User: The target is Lipoprotein 13 from an unclassified Achromobacter, possibly just one domain of it: MSRQQASRIARRVTAGAALAVTLAACGSSRLDGVPVDWPGFREPRLPMAPSDPAQCPDLAGPYRIQGEFRTGERDASLDDLGRFLAWTLYLPGMGQGEARAWNPAPGASVAFASDAQAWRALLRDGRGGKLEGRLPDAASPADGLVDPARSQVMLVSGCAQGRLWISAREDWRQHESQGVRRHVAMLRPEGGGLLLTVRRESDSIGMLLPWYSNDSRVSQYWFAPAAP

The starting design is a 90-residue minibinder: MTYREIFEEYQEFLKELASSDSPNEYRRISAASSQLRDIFLKELIKRIKKGINDEETKEIRALQDEAFDLMEKVRRYYLENGSLKGFFDQ

Computed backbone of the complex, before any changes:
């Protein structure tokens, strides 16, 4: 085999790999000023910015659960911050029955806390009920970022540029359909309350019938401080 | 590269990750699996949108199912063993 033939073969393989990588990176964008990126499958790191504890926001709360729309597309799942955390993100650490039973009364609230290892979301339903969800740290070397007891769901969080970010992905297969739901949420304090910016991406297909669905939206909602 | 070849490359990459001593092996495998399924899902959506449902499209659907099944096997193995060491050693 000549050196020229080997060079031509190597160039074709390189060109093909570069094209595949380019296609895999089409999901990049900024969310509330922070770059959100999906690495190629040959880059074994989770999507999202690295976690830097020095860049965490000062989130305290408690916050009211009633969302006030700011910009983007309206999304009814963001009208209730507790339901967003319990139903849409389904944070690790919540029991399935308890999360599904989230039914807030007046005075319901959400607070965030951080300890040495992780952030937590503390939901109070206004009737004495409490739920706690955990936010696995993307920078942790442990595999607590993905809960193996939950189907094909991945949820990680981190801090970047004064935002607490949460990246949640659910791969699902049900009957004759398959799909992916993704939420990337950015949380920061604003005006004494909480500003939440969420990108939702949802792709699905029929496995027998040739239907498809694909949806992408960005929504921003604000949550006023709640009385202690 | 065919879609089967892309899937096979992913399997080799998983073997590399599962044999590493990295503390993030399960997270990295989960992320890689998700990205592979994204490649197939986005291609399937493009083809369905164009009204294409040929034999290659059916193969991509089968590969999507295989990728889902493989990650389920990885998840269950990790849950039972606390490690992915040995998952590909058969």
């Amino acid at each position: 085999m000549s050196r020229q033939q080997a060079s031509r073969i190597a160039r074709r393989v390189t060109a093909g790999a570069a094209l595949a990588v380019t296609l895999a990176a089409c999901g990049s964008s900024r969310l509330d000023g922070v770059p959100v990126d999906w690495p190629g499958f040959r880059e074994p790191r989770l999507p999202m910015a690295p976690s830097d504890p020095a860049q965490c926001p000062d989130l305290a709360g408690p916050y009211r659960i009633q969302g006030e729309f700011r910009t983007g597309e309206r999304d009814a799942s963001l009208d209730d911050l507790g339901r967003f955390l319990a139903w849409t993100l389904y944070l690790p650490g919540m029991g399935q029955g308890e999360a599904r039973a989230w039914n807030p009364a007046p005075g319901a609230s959400v607070a965030f806390a951080s300890d040495a290892q992780a952030w937590r979301a503390l939901l109070r339903d206004g009737r004495g009920g409490k739920l706690e969800g955990r936010l696995p740290d993307a920078a942790s070397p442990a595999d607590g970022l993905v809960d193996p007891a939950r189907s094909q769901v991945m949820l990680v969080s981190g801090c970047a540029q004064g935002r607490l970010w949460i990246s949640a992905r659910e791969d699902w297969r049900q009957h004759e359909s398959q799909g992916v739901r993704r939420h990337v949420a950015m949380l920061r304090p604003e005006g004494g309350g909480l500003l939440l910016t969420v990108r939702r991406e949802s792709d699905s297909i029929g496995m027998l019938l040739p239907w498809y669905s694909n949806d992408s939206r960005v929504s921003q909602y604000w949550f006023a401080p709640a009385a202690p | 590269m065919t879609y089967r070849e892309i899937f096979e490359e992913y399997q080799e990459f998983l073997k590399e990750l599962a044999s590493s001593d990295s503390p993030n092996e399960y997270r990295r495998i989960s992320a890689a699996s998700s990205q592979l399924r994204d490649i197939f899902l986005k291609e399937l959506i493009k083809r369905i949108k164009k009204g294409i449902n040929d034999e290659e499209t059916k193969e991509i659907r089968a590969l999507q199912d295989e990728a889902f099944d493989l990650m389920e096997k990885v998840r269950r193995y990790y849950l039972e063993n606390g490690s992915l060491k040995g998952f590909f050693d058969q």

How does it sit on the target?

Model: It lies across the target's strands and loops, mainly using helices 2 and 3. Binder L41, L44, I45 and I48 gather around target I205, while binder R37, D38, D65 and D69 form salt bridges with a patch comprising target R169, D171, R173 and R182. All structures and binding effects here are computed rather than measured.

User: So if I introduce Y26→V, does binding go down?

Model: Yes, predicted binding drops sharply. Binder Y26, in helix 2, rests against target V146 and P148, and with valine the binder cannot be placed reliably. Valine may be too short to reach that loop, and it also suits helices less well.

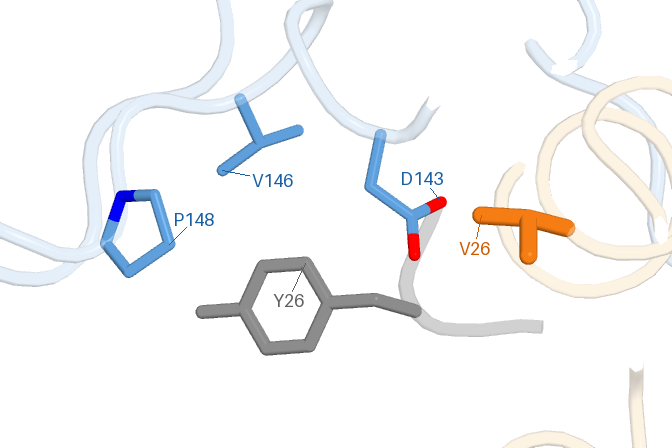
Y26→V overlaid on the earlier pose, with the old side chain gray, the new one orange, and target D143, V146 and P148 blue. Throughout, dashed lines are the polar contacts of just the one model drawn; a bond that most other predictions lack is treated as absent in the text.

User: Does the L79→E mutant bind more or less avidly than the starting design?

Model: About equally, by prediction, so it is not kept. Leucine and glutamate at this helix 3 position both touch target P148, suggesting that glutamate's carbon stem can stand in for leucine.

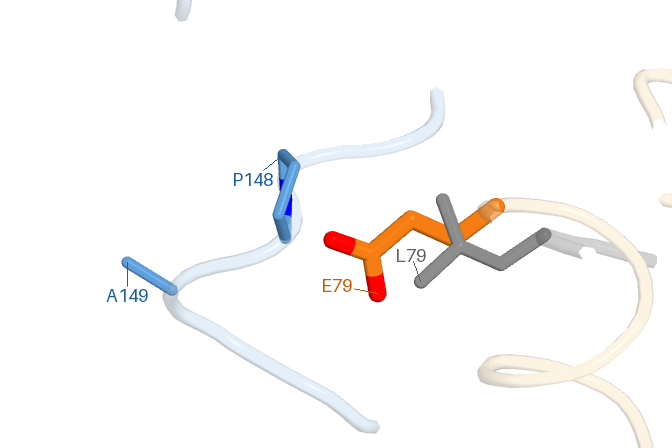
L79→E beside target P148 and A149.

User: Claim: the Q35→N mutant and the starting design bind about equally. True or false?

Model: False; the mutant is predicted to bind better and becomes the best design so far. The glutamine in helix 2 only grazes target F41. Asparagine lies against target G40 and F41 and hydrogen-bonds to the backbone of P39, so the shorter amide seems to fit this loop well. Binder E9 also gains a salt bridge with target R42.

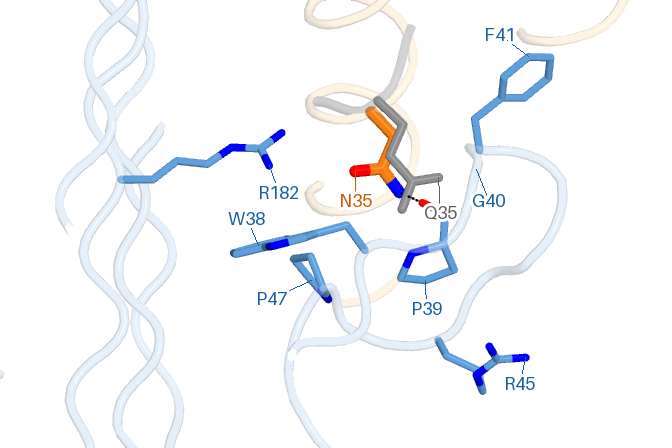
Q35→N near target P39, G40 and F41.

User: Is R75→M neutral as far as binding goes?

Model: No, it is predicted to be detrimental, so arginine stays. From helix 3, binder R75 hydrogen-bonds to the backbone of target D147 and P148. Methionine has no side-chain donors and leans on target Q152 instead. Losing those bonds to the loop is a likely cause.

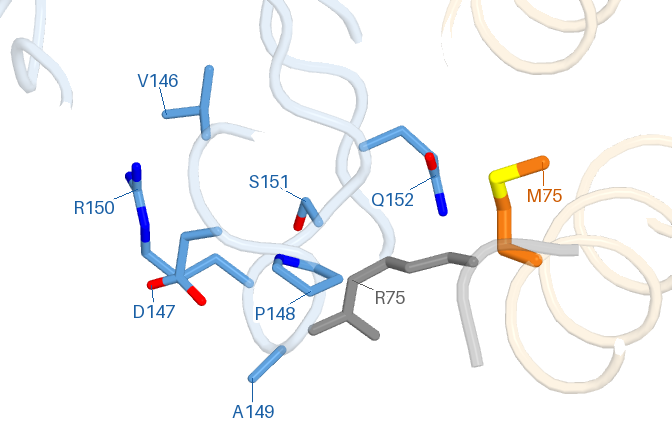
R75→M with target D147, P148 and Q152.

User: If I introduce F68→V, does binding go down?

Model: Yes, modelled binding drops, and the mutant is set aside. Binder F68, in helix 3, spans target Q152, D171, W172 and R173, whereas valine reaches only R173. A broad aromatic ring probably covers this surface in a way a small branched side chain cannot.

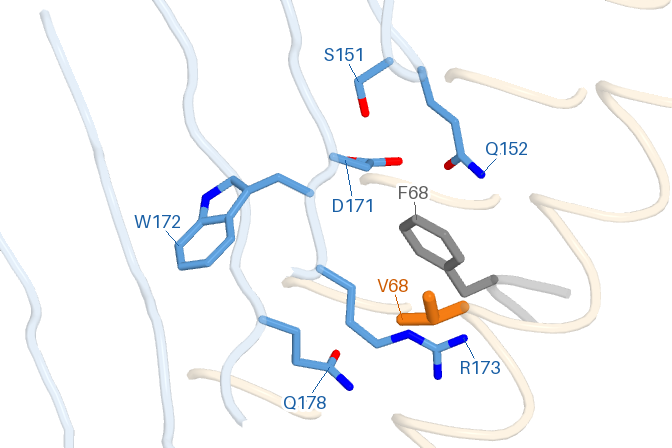
F68→V among target Q152, D171, W172 and R173.

User: Does the N35→F mutant bind more or less avidly than the best design so far?

Model: Much less avidly, by prediction, so asparagine stays. Phenylalanine still meets target F41 but gives up the contact with G40 and the hydrogen bond to P39. This spot appears to prefer a polar amide to a bulky ring.

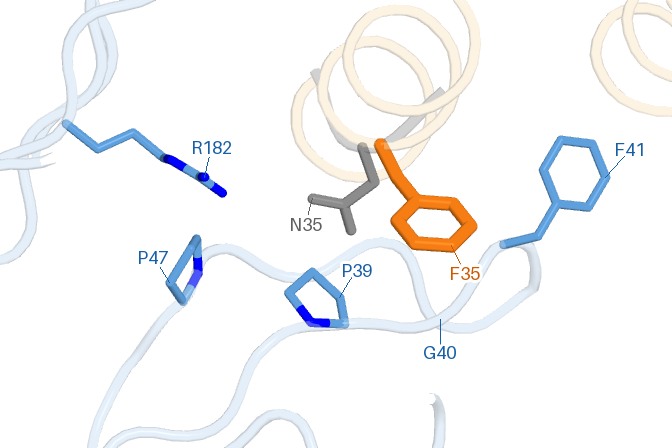
N35→F beside target P39, G40 and F41.

User: Claim: R37→Y + L41→Q + D69→N leaves binding about the same. True or false?

Model: True, as predicted binding goes, and none is carried forward. In helix 2, binder Y37 trades arginine's salt bridge with target D171 for contact with V180 and a hydrogen bond to the W172 backbone. Binder Q41 loses leucine's contact with target I205 but bonds to the backbone of Q178 and D203. In helix 3, binder N69 holds target R173 by a hydrogen bond instead of a salt bridge. Gains and losses may cancel.

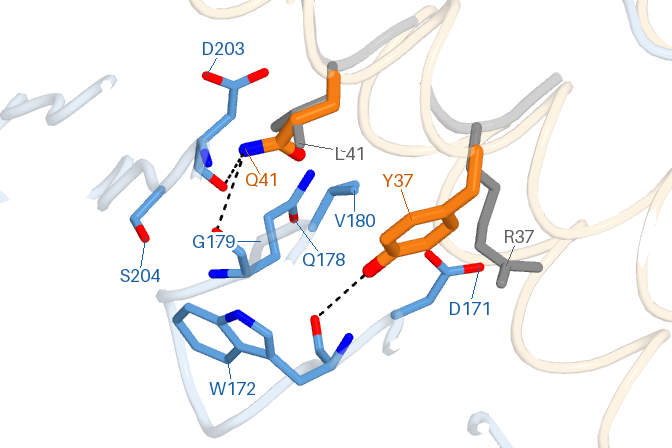
R37→Y + L41→Q with target D171, W172, Q178, V180 and D203.

User: Is A31→L a neutral change?

Model: No, it is predicted to be beneficial, and it joins N35 in the best design so far. Alanine in helix 2 hardly reaches target R45 and L46, while leucine contacts target P44, R45, M154 and R169. The larger hydrophobic side chain plausibly fills a gap between loop and strands.

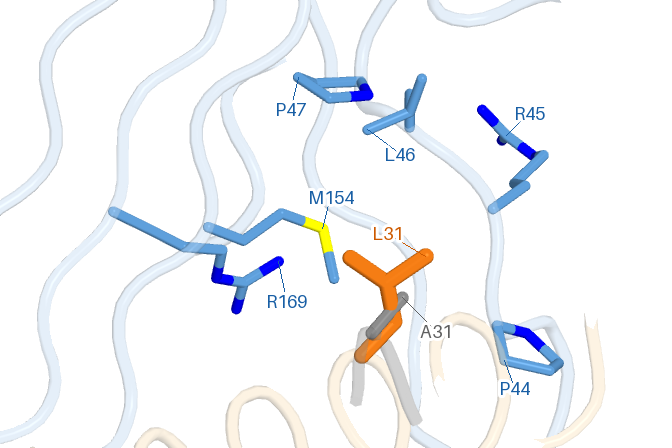
A31→L among target P44, R45, M154 and R169.

User: So if I introduce M71→D, does binding go down?

Model: Yes, it drops in the prediction, so methionine stays. Binder M71, in helix 3, lies against target Q152. Aspartate scarcely reaches that residue, and binder F68 loses its contacts with it too. A short, charged side chain seems unable to support this packing.

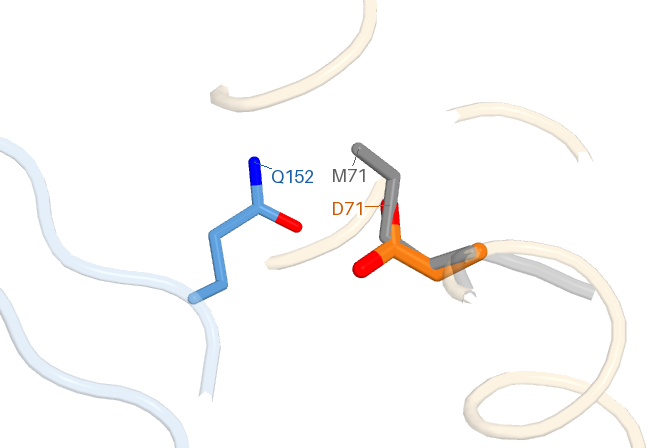
M71→D next to target Q152.

User: Does the I6→M + I45→F + E72→D mutant bind more or less avidly than the best design so far?

Model: Less avidly, as computed, and all three are dropped. Binder M6, in helix 1, meets target L19 and F41, where isoleucine only brushes F41. Binder F45, in helix 2, exchanges contact with target D203 for S213. Binder D72, in helix 3, loses glutamate's hydrogen bond to target S151 but gains a salt bridge with R173. These exchanges do not clearly explain the decline, and no single substitution can be blamed.

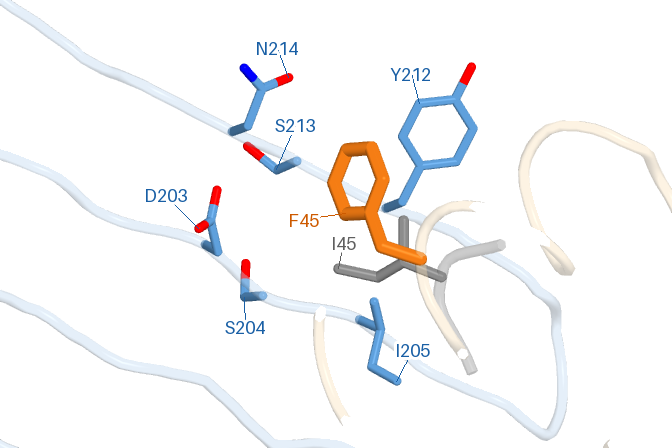
I45→F with target D203, I205, Y212, S213 and N214.

User: Claim: the A32→V + L36→V + D38→L mutant and the best design so far bind about equally. True or false?

Model: False; the mutant is predicted to bind better, and all three helix 2 substitutions are carried forward. Binder V32 keeps alanine's contact with target F41 and adds P44, while binder V36 touches target F41 as leucine does. Binder D38 has a salt bridge with target R182 but sits near the like-charged D203; leucine instead nestles against target V180 and R182. Relieved repulsion and added hydrophobic contact may outweigh the lost bridge, though the contributions cannot be separated.

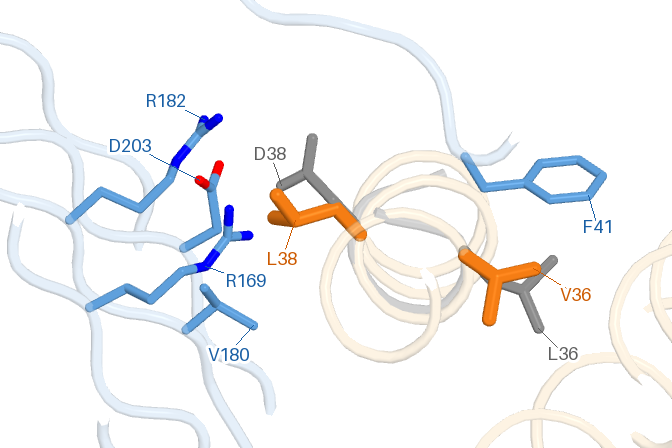
L36→V + D38→L with target F41, V180, R182 and D203.

User: Is R61→K neutral for binding?

Model: Yes, it is predicted to be neutral, and arginine stays. Lysine at this helix 3 position loses the salt bridge with target E176 but still touches M207, suggesting that the bridge contributes little.

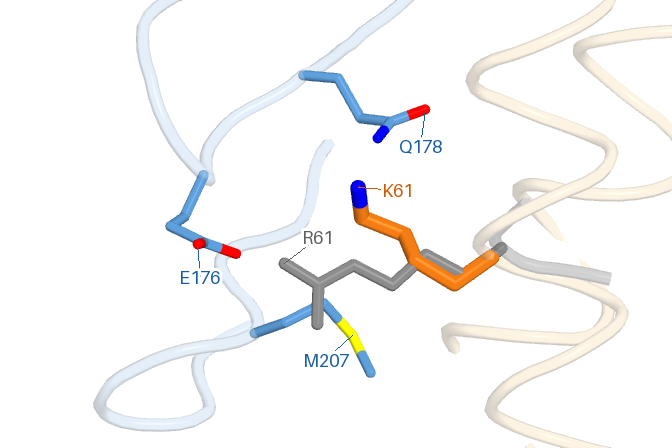
R61→K near target E176, Q178 and M207.

User: If I introduce N35→V, does binding go down?

Model: Yes, predicted binding falls steeply, and the mutant is discarded. In the best design so far, binder N35 touches target F41 and hydrogen-bonds to R169. Valine yields no dependable arrangement of the complex. Like phenylalanine, it cannot make side-chain hydrogen bonds, which may be their shared problem.

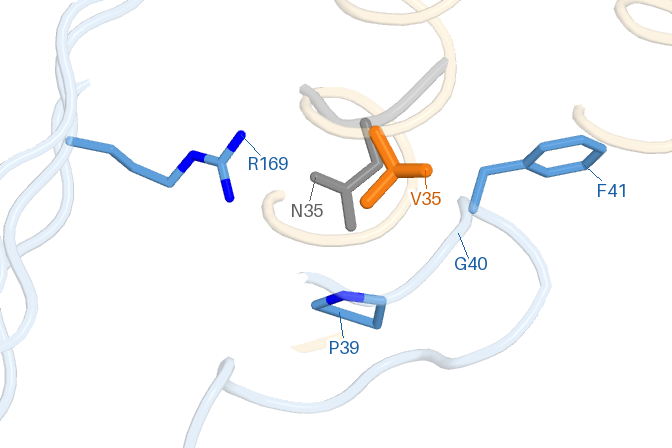
N35→V overlaid on the earlier pose, with target P39, G40, F41 and R169.

User: Does the N35→Q mutant bind more or less avidly than the best design so far?

Model: About equally, by prediction, so asparagine remains. Glutamine hydrogen-bonds to the backbone of target P39 instead of to R169, and rests on target G40 and F41. Asparagine's earlier advantage therefore seems to depend on its surroundings: with the neighboring substitutions in place, either amide serves.

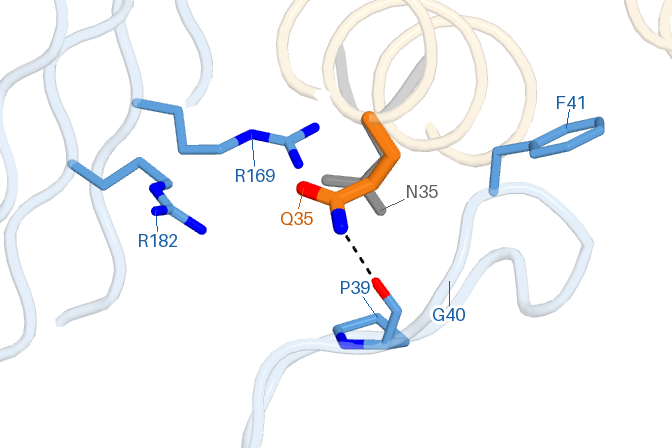
N35→Q with target P39, G40, F41 and R169.

User: Claim: N24→A + L44→M + K49→Y leaves binding about the same. True or false?

Model: True in the prediction, and none is kept. Binder position 24, in a loop, only skims the target with either residue. In helix 2, binder M44 keeps leucine's contact with target I205 and adds M207, while binder Y49 lies against target Y212 as lysine does. Such similar contacts probably account for the tie.

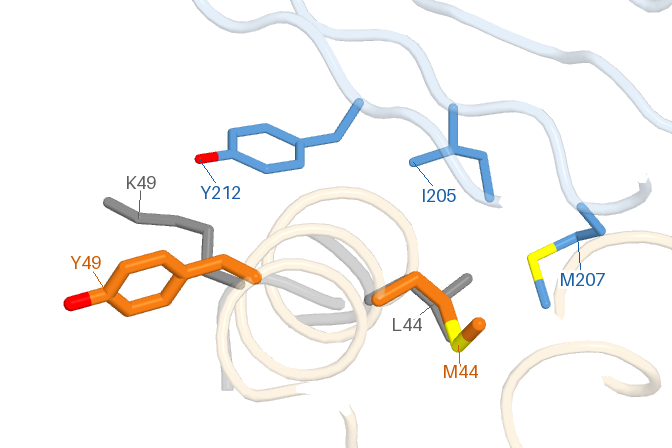
L44→M + K49→Y beside target I205, M207 and Y212.

User: Is M1→H a neutral change?

Model: No, it is predicted to be strongly detrimental, so methionine stays. Binder M1, in the N-terminal loop, makes only glancing contact with target R42, yet the histidine mutant has no reliable placement. The contacts do not explain this result.

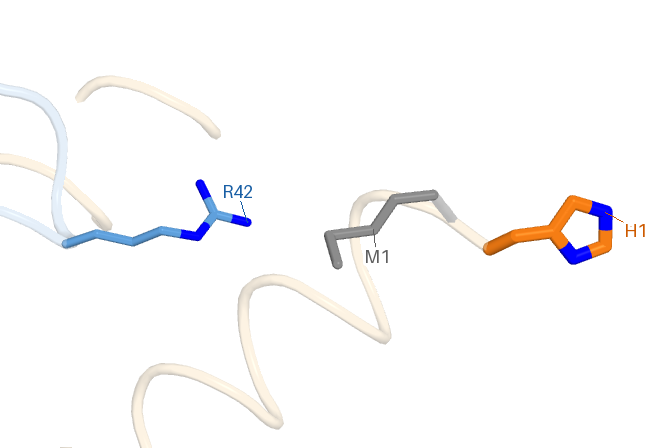
M1→H overlaid on the earlier pose, near target R42.

User: Which design is best overall?

Model: The one carrying A31→L + A32→V + Q35→N + L36→V + D38→L. It has a confidently modelled interface and is predicted to bind far better than the start.

Its sequence is: MTYREIFEEYQEFLKELASSDSPNEYRRISLVSSNVRLIFLKELIKRIKKGINDEETKEIRALQDEAFDLMEKVRRYYLENGSLKGFFDQ

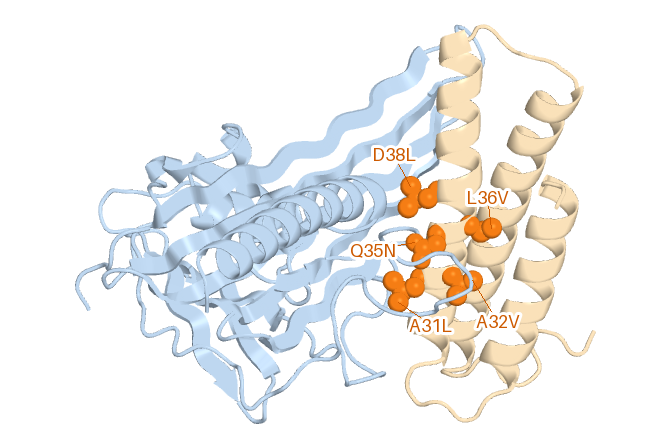
The whole final complex, with the target pale blue, the binder pale orange, and side chains that differ from the start as orange spheres.

User: What does this target want from a binder?

Model: The predictions favor a largely hydrophobic face on helix 2. Binder L31 reaches toward target R45 and M154, while binder V32, V36 and L38, favored as a set, meet target F41, P44 and V180. Binder L41, L44, I45 and I48 surround target I205, though some changes there are tolerated. Within that face, binder position 35 does best with a hydrogen-bonding amide, either asparagine or glutamine.

They also favor keeping binder Y26 against target V146 and, on helix 3, aromatic F68 and nonpolar M71 against target Q152, with the hydrogen-bond donor R75 nearby. Binder positions 61 and 79 accept the alternatives tried.

The predictions argue against valine at binder positions 26 or 68, valine or phenylalanine at 35, aspartate at 71, methionine at 75, the combination I6→M + I45→F + E72→D and, for unclear reasons, histidine at 1.